# Fitting an antibody to an acidic face of SUMO

How does an antibody grip a surface where carboxylates and exposed backbone lie right beside hydrophobic side chains? Polar groups that give up water need new partners, while nonpolar patches need a cover of matching shape. That is the problem posed by our target, a small ubiquitin-related modifier (SUMO) from Anthemideae.

Target sequence: MKPVKSEDKKPFGNQSVHINLKVKSQDGMEVSFRIKRNTKLQTLINEYCDKQSKETKGSVILLNGDHFSAEKTPDELEMEDGDEIEFMLHMDGGGGRSSWI

Starting antibody Fv: VH: EVQLVESGGGLVQPGRSLRLSCAASGFTVRSNNMHWARQVPGKGLEWVSGIKRGGKTPEYADSVKGRFAMSRDNAKNSLYLEMNSLRTEDTALYYCAKYSHELTVGPYYYSVVWGQGTTVTVSS VL: DIQMTQSPSSLSASVGDRVTITCRASQSVYFILSWYQQKPGKAPKLLINSASRLESGVPPWFSGSGSGTDFTLTISSLQPEDFATYYCQQQYSLRKTFGQGTKVEIK

The two are predicted to dock like this:
């Protein structure tokens, strides 16, 4: 049996109430978040967009490369620490946005 | 070098079971979205099942749901496909595949690695 | 499931012909669509990623275009080695569905 991490204080069947996630943008920037596992991911996405002065309209948002429902929680999606939400703007404010929609 | 090797195919009668294996090297199956696909003779490719990185609950194509069970063994770095209640229409070349979203290569870029496949023939 | 409808299902062409294959998704997959080439007994080979990005080593007479629901693979001048079956696949969802395939045969 492998030892659990020190932040995983419960040895059997219990998981941390919180999860550490990264939000990556296509320019390589990362922002880390710590949220409760019962928080809808839409809340995280809204917080990210507010703090980064970004809009959700015209963006593609993926979980580890796949489409997901932002109405779901980390628990419902079976997410783990270090999972990545990938935020991609297909509109860049210039002449290239029509090729992304 | 990233490789996937399928095994466990063979000739079986309808209603029987068969277990396919996929041995992975050059990456860890736990850290990647992993899939099974198949190619039916004279027809195209069909996605069969997939499991997300770190996930415990696979998804299945409607044609196999309730009969097939996908799993992974992180210690052996392998995938499995338990195929139960086999039907003649399950006759196919079965592939395992790894899909990776490569954001640094491009925003919509997905690398994919296929195995060479293992043949399952279901006939009386 | 996101259904992928590919057409034609087969075509006959001569060396040097321009070949166009289409793929339509039942809902938007943005640019997250790949094209594969498959020859008998071989695993599918990725030709085009992200709707229009040629993979390394793919000949320049292949091209891809489209976004959202409508996609096109073009072979501008068909070569003898290009007689094969071609598939589109959306990779937007976990359920990575394929088109039915297009067999390109020698006339």
């Amino acid at each position: 049996m492998k030892p659990v991490k020190s932040e995983d204080k419960k040895p059997f069947g219990n998981q941390s109430v919180h999860i550490n996630l990264k939000v990556k943008s296509q320019d390589g920037m990362e922002v880390s978040f710590r949220i409760k596992r019962n928080t809808k991911l839409q809340t995280l996405i809204n917080e990210y967009c507010d703090k980064q002065s970004k809009e959700t309209k015209g963006s593609v948002i993926l979980l580890n490369g796949d489409h997901f429902s932002a109405e779901k929680t980390p628990d419902e999606l079976e997410m783990e620490d270090g999972d990545e939400i990938e935020f991609m703007l297909h509109m860049d404010g210039g002449g290239g946005r029509s090729s992304w929609i | 070098e990233v490789q996937l090797v399928e095994s466990g195919g063979g000739l079986v009668q309808p209603g029987r079971s068969l277990r396919l294996s996929c041995a992975a090297s050059g990456f860890t199956v736990r850290s990647n979205n992993m899939h099974w696909a198949r190619q039916v003779p004279g027809k195209g490719l069909e996605w069969v099942s997939g499991i997300k990185r770190g996930g415990k609950t696979p998804e299945y194509a409607d044609s196999v749901k309730g009969r097939f069970a996908m799993s992974r063994d992180n210690a052996k770095n392998s995938l499995y496909l338990e195929m139960n209640s086999l039907r003649t229409e399950d006759t196919a070349l079965y592939y395992c595949a790894k899909y990776s979203h490569e954001l640094t290569v491009g925003p919509y870029y997905y690398s994919v690695v296929w195995g060479q496949g293992t043949t399952v023939t279901v006939s009386s | 499931d996101i259904q992928m409808t590919q057409s034609p299902s087969s075509l006959s062409a001569s060396v040097g012909d321009r070949v166009t294959i289409t793929c339509r998704a039942s809902q938007s997959v943005y640019f997250i669509l790949s094209w594969y080439q498959q020859k008998p007994g071989k695993a599918p080979k990725l030709l085009i990623n992200s709707a229009s990005r040629l993979e390394s080593g793919v000949p320049p007479w292949f091209s891809g275009s489209g976004s959202g629901t409508d996609f096109t693979l073009t072979i501008s001048s068909l070569q003898p080695e290009d007689f094969a079956t071609y598939y589109c696949q959306q990779q937007y969802s976990l359920r990575k569905t394929f088109g039915q395939g297009t067999k390109v045969e020698i006339k």

Every structure here is computed, and every verdict on binding comes from prediction, not measurement. Binder residues carry HC or LC, for heavy or light chain, and are numbered sequentially along each chain; unlabelled residues belong to the target. Each trial mutates the best design so far, which we call the template.

## The L62–H67 stretch and its surroundings

Trial 1 is LC Y92N. Per the model, binding moves sharply downward. In the template, this CDR-L3 tyrosine lies against L62 and H67 and hydrogen bonds to H67, both backbone to backbone and through a side chain. Asparagine offers polar groups but little packing surface, a plausible reason for the loss, though the variant has no reliable pose to inspect.

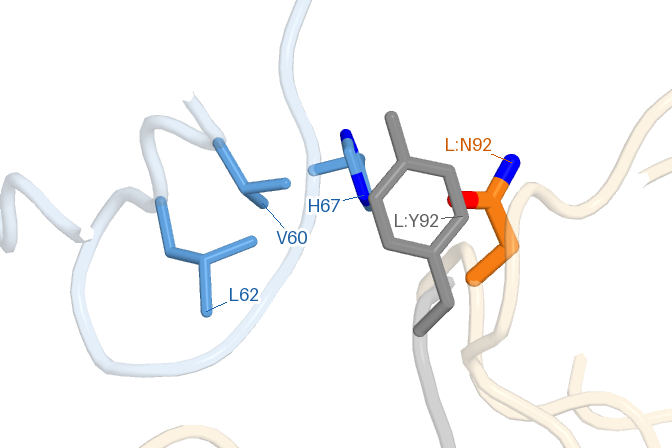
LC Y92N near target V60, L62 and H67, with the old side chain gray, the new one orange and target residues blue. Throughout, dashed lines are the polar contacts of just the one model drawn; some don't hold up in repeat predictions, and the text doesn't count them.

In trial 2 we look at HC K52S. The predicted call is that it greatly reduces binding. This CDR-H2 lysine donates a hydrogen bond to the backbone of L77, which serine is probably too short to reach. A positive charge also disappears beside an acidic surface. The model cannot place the variant with confidence, so these remain inferences about this particular template.

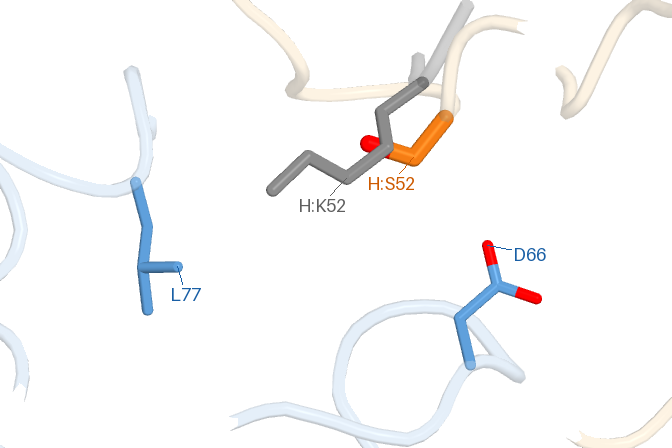
HC K52S laid onto the earlier pose, with target D66 and L77.

Trial 3, HC G55R/Y108F, appears inconsequential for predicted binding. In CDR-H2, the arginine rests against E78, which glycine only grazed. In CDR-H3, HC Y108 lay on V60 and W100, whereas phenylalanine meets L62, E86 and M88 in a shifted pose. HC K52, HC H101 and LC F31 gain contacts, while HC H101 and HC P107 leave M88. Gains and losses may cancel, and we keep the template.

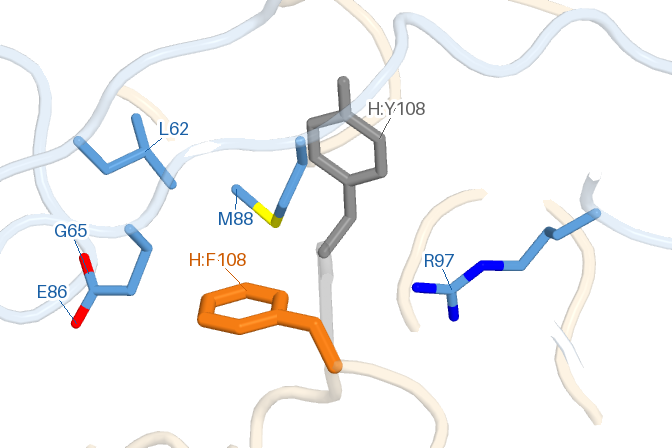
HC Y108F with the old binder laid onto the new pose, among target L62, G65, E86, M88 and R97.

Trial 4 combines HC R30Y with LC Y92H, and modelled binding falls steeply. The first mutation removes the CDR-H1 charge that forms a salt bridge with E80. The second puts a smaller, more polar ring where tyrosine covered L62 and H67. Either could be costly, and no dependable pose emerges to help tell them apart.

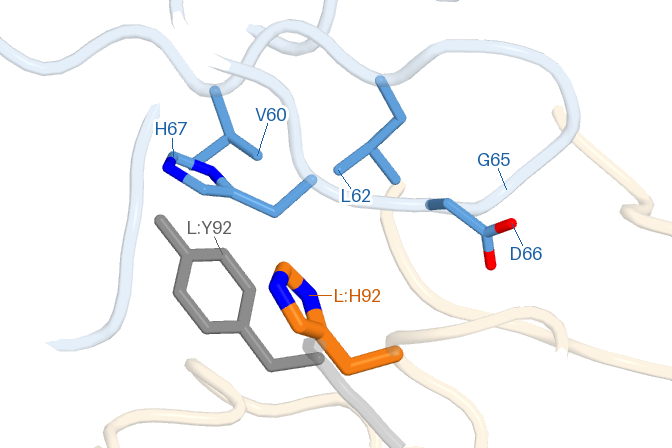
LC Y92H beside target V60, L62, G65, D66 and H67.

For trial 5, LC Y92L, the prediction is reduced binding, though less severely than with asparagine. Again the pose is uncertain. Leucine might preserve some of the tyrosine's nonpolar contact with L62, but it has neither a flat ring to lay against H67 nor a hydrogen-bonding side chain. Hydrophobicity alone seems insufficient here.

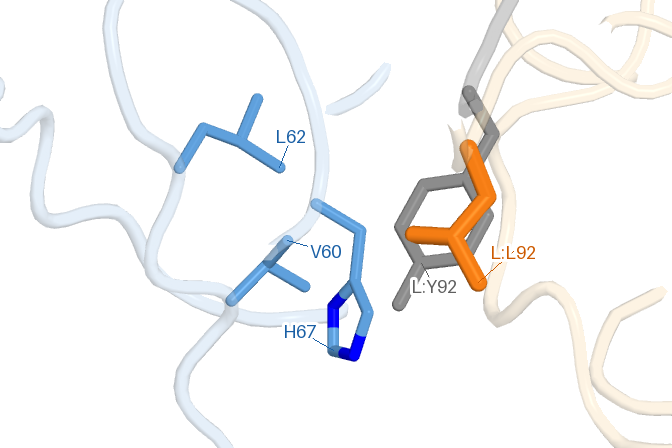
LC Y92L beside target V60, L62 and H67.

## CDR-H2 and the loop around E78

Trial 6, HC G55A, appears strongly beneficial to predicted binding. Alanine settles against E78, where glycine made only glancing contact, and the pose shifts. HC R53 gains a salt bridge with E80, HC H101 reaches N64 and HC L103 reaches S25, while HC H101 and HC P107 lose M88. The methyl group may both fill a small gap and restrict a flexible loop. This becomes the template.

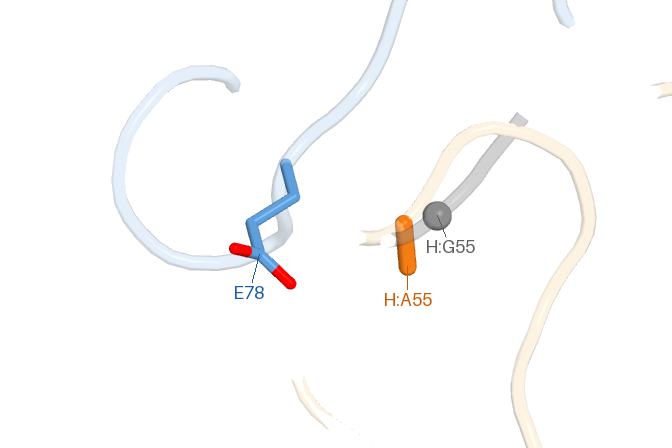
HC G55A next to target E78.

Trial 7 is HC T57P, and the model sends binding far downward. The threonine holds E78 through both its backbone and its side chain. Proline has no amide hydrogen and no hydroxyl, and its ring constrains the chain. It probably cannot keep that arrangement, although the variant yields no trustworthy pose to confirm this.

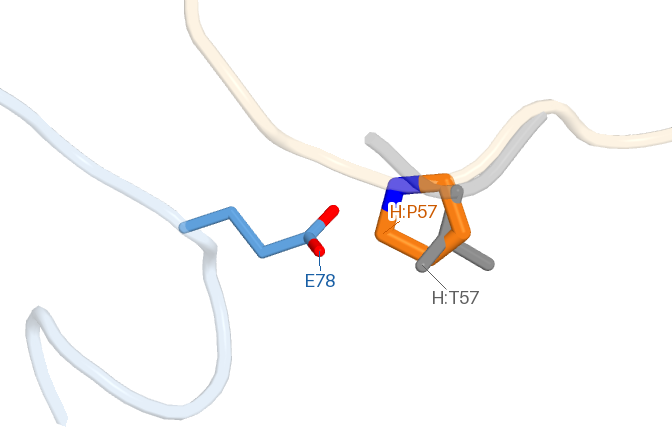
HC T57P laid onto the earlier pose, next to target E78.

Next we look at trial 8, HC A55R/Y110R, which is predicted to enhance binding. HC R55 keeps the packing on E78 and adds a hydrogen bond to the L77 backbone. In CDR-H3, HC R110 bonds to the G65 backbone, as the tyrosine did. HC K52 gains a bond to the L63 backbone, and HC Y108 leaves E86.

Extra positive charge plausibly suits this acidic face. We cannot credit either arginine alone, however, and HC R55 brought no net gain with a different partner in trial 3. Both mutations go into the template.

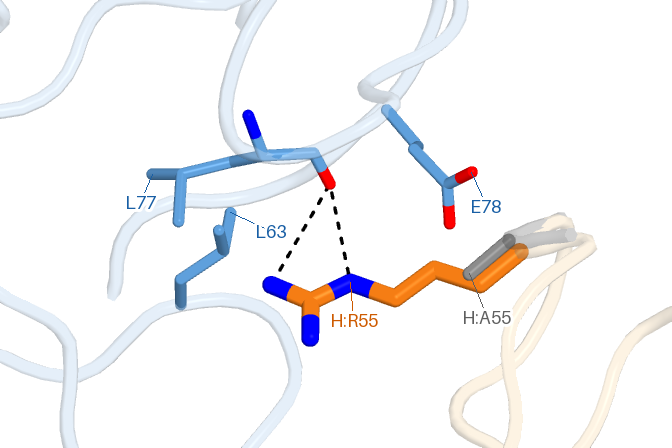
HC A55R with target L63, L77 and E78.

## CDR-H3 and the light-chain loops

Trial 9, HC P107S with LC E55Q, appears beneficial in the model. Neither position, in CDR-H3 and CDR-L2 respectively, touches the target steadily before or after, so direct contacts do not explain the gain. Elsewhere, LC F31 picks up W100 and HC Y108 lets go of L62. Removing a proline may let the loop relax, and removing a negative charge may ease repulsion. We carry both mutations forward.

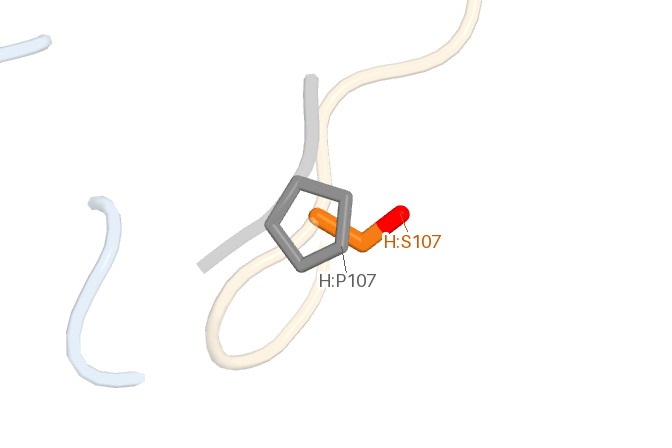
HC P107S, with no target residue close enough to be drawn.

Trial 10 pairs HC Y108N with LC Y92H. Relative to the template, computed binding drops a long way. Asparagine loses the tyrosine's packing on M88. Histidine keeps the interactions with H67 but gives up L62. The pose shifts, and HC K56 and HC T57 lose their hydrogen bonds to E78.

New contacts from HC K52 to N64, HC R53 to D83 and HC Y109 to M88 evidently do not compensate. Shrinking both aromatics may unsettle the whole interface, though we cannot divide the blame.

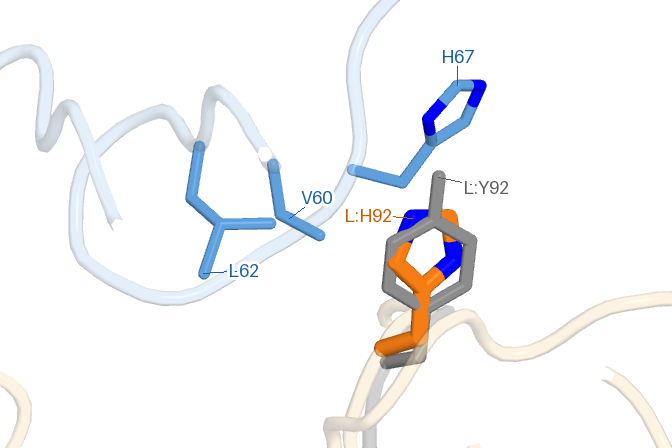
LC Y92H with target V60, L62 and H67.

Trial 11 looks at HC V105L, and the predicted call is essentially no change. This CDR-H3 valine only brushes Q26, D27 and G28, while the longer leucine rests on D27 and G28. An aspartate and a glycine offer little hydrophobic surface, which may be why the closer contact earns nothing. The valine stays.

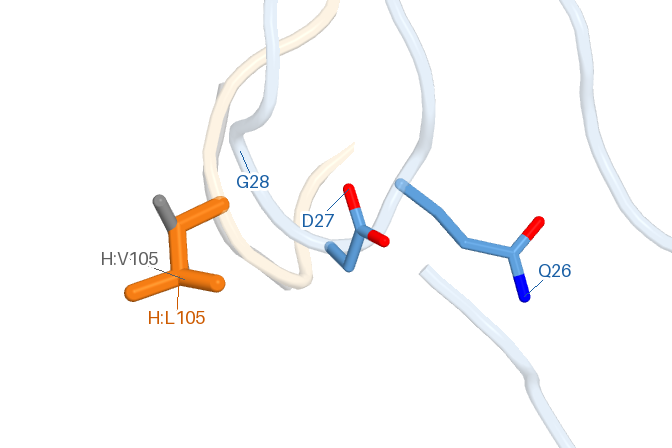
HC V105L beside target Q26, D27 and G28.

Trial 12, HC G54E/L103Y, appears highly detrimental to predicted binding. In CDR-H3, tyrosine retains the leucine's backbone bond to K24 and its packing on K24, S25, Q26, E86 and M88. It even adds hydrogen bonds to the Q26 and F87 backbones, and LC I32 gains L62.

In CDR-H2, the glycine lay just within reach of E78 and E80, and the glutamate finds no steady partner. Repulsion from those acids, or loss of a backbone shape that needs glycine, is a reasonable suspect, but the bulkier tyrosine could also contribute.

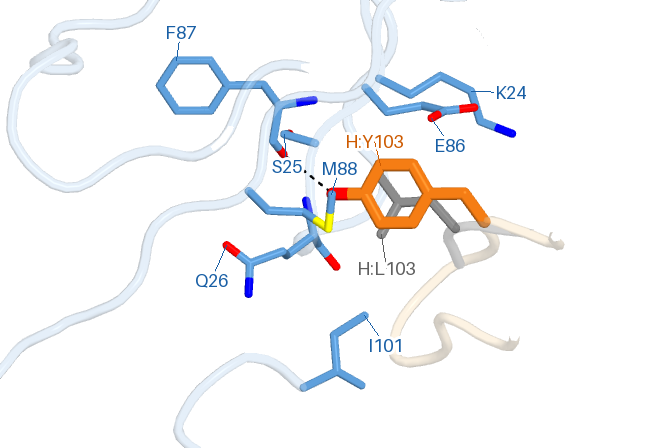
HC L103Y among target K24, S25, Q26, E86, F87, M88 and I101.

Trial 13 is HC V105Y with LC Q91Y. Per the model, binding moves steeply downward. HC Y105 leans on D27, where valine made only light contact, while LC Y91 in CDR-L3 merely skims G65 and D66, as glutamine did. The pose shifts and LC F31 loses W100. The added bulk may disturb how the loops fit together, but the contacts do not single out either ring.

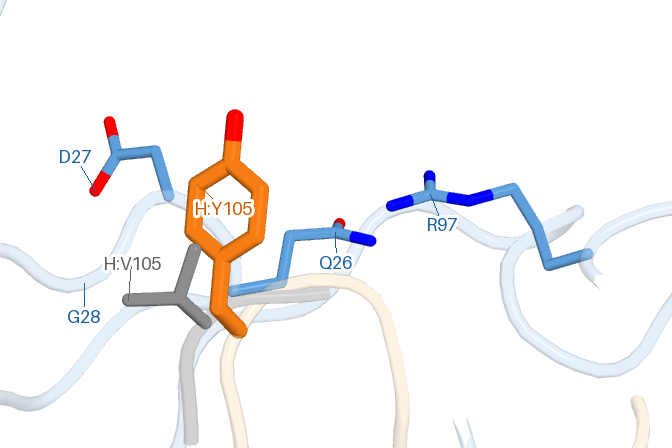
HC V105Y near target Q26, D27, G28 and R97.

In trial 14 we have LC S52L/Y92N, predicted to reduce binding greatly. The CDR-L2 leucine packs against I101, which serine scarcely reached, and HC K52 gains N64. Asparagine keeps the backbone bond to H67, but loses the other hydrogen bond and the packing on L62 and H67. Since LC Y92N alone was so costly in trial 1, it is the likelier cause here.

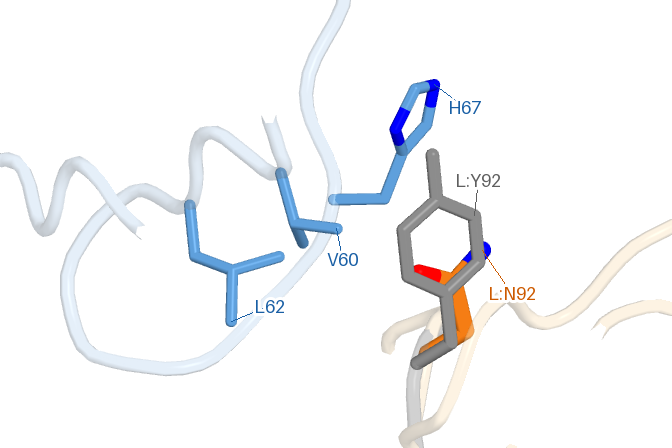
LC Y92N with target V60, L62 and H67.

## Around N64, D66 and D83

Trial 15, HC K52S/R55G, appears inconsequential for modelled binding. Serine loses the lysine's bond to the L63 backbone and its salt bridge with D66. Glycine gives up the arginine's bonds to the L77 and E78 backbones, its packing on E78 and M79, and its salt bridge with D83. HC L103 also loses its backbone bond to K24.

Meanwhile, HC R53 leaves N64 and forms salt bridges with E80 and D83, which may compensate. Compare trial 2, where HC K52S was very costly: the lysine's value seems to depend on the rest of the design. The template is unchanged.

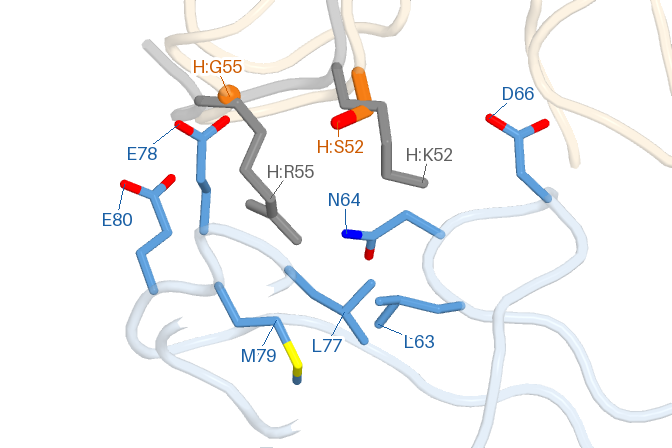
HC K52S/R55G with target L63, N64, D66, L77, E78, M79 and E80.

Trial 16 is HC H101L with LC L94N, and predicted binding moves downward. The CDR-H3 histidine packs on N64, G65 and E86 and hydrogen bonds to E86. Leucine trades N64 for M88 and cannot make that bond. In CDR-L3, asparagine packs on D66, which the leucine hardly met.

The pose shifts, gaining contacts from HC N33 to D66, HC R53 to D83 and LC I32 to L62. It loses those from HC K52 to D66, HC L103 to K24 and LC F31 to W100. Covering the E86 carboxylate without a polar partner could explain the decline, although neither mutation is tested alone.

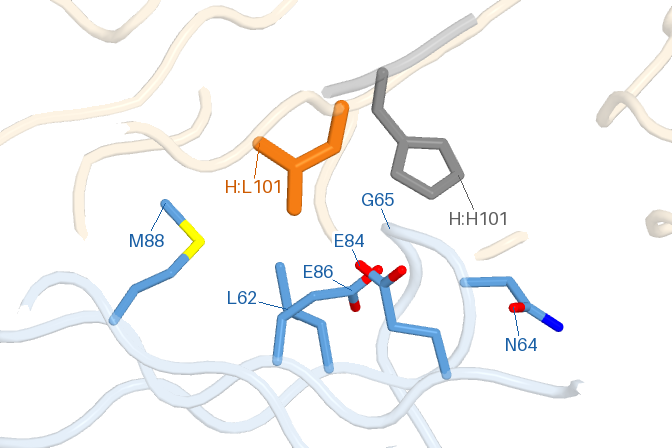
HC H101L among target L62, N64, G65, E84, E86 and M88.

## What this surface asks of a binder

The best design is the template from trial 9, carrying HC G55R/P107S/Y110R and LC E55Q. It is predicted to bind far better than the start, with a confidently modelled interface.

Its sequence: VH: EVQLVESGGGLVQPGRSLRLSCAASGFTVRSNNMHWARQVPGKGLEWVSGIKRGRKTPEYADSVKGRFAMSRDNAKNSLYLEMNSLRTEDTALYYCAKYSHELTVGSYYRSVVWGQGTTVTVSS VL: DIQMTQSPSSLSASVGDRVTITCRASQSVYFILSWYQQKPGKAPKLLINSASRLQSGVPPWFSGSGSGTDFTLTISSLQPEDFATYYCQQQYSLRKTFGQGTKVEIK

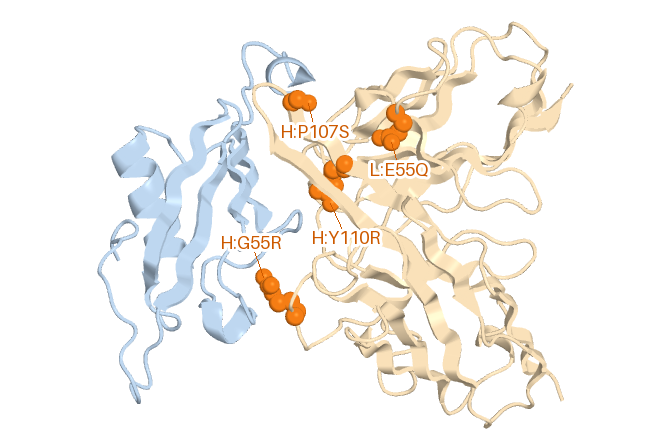
The final complex, with the target pale blue, the binder pale orange and side chains that differ from the start as orange spheres.

The predictions favor tyrosine at LC 92, where it both covers L62 and hydrogen bonds to H67, and threonine at HC 57, holding E78 by backbone and side chain. At HC 55, alanine improves on the starting glycine, and arginine fits the best design without being indispensable.

They also favor positive charge facing the acidic loops: HC R30 at E80, HC R55 at D83, and HC K52 and LC K96 at D66, with HC R110 bonding to the G65 backbone. Some of these partners seem able to cover for one another. With less direct evidence, the models support a hydrogen-bonding residue at HC 101 for E86, and nonpolar cover from HC L103 and HC Y108 on M88 and from LC F31 on V60, M88, W100 and I101.

The clearest things to avoid are proline at HC 57 and a smaller side chain at LC 92. Judging from paired mutations, be wary too of an acid at HC 54, an asparagine at HC 108, and added rings at HC 103, HC 105 or LC 91. On this surface, a new contact does not by itself mean better predicted binding.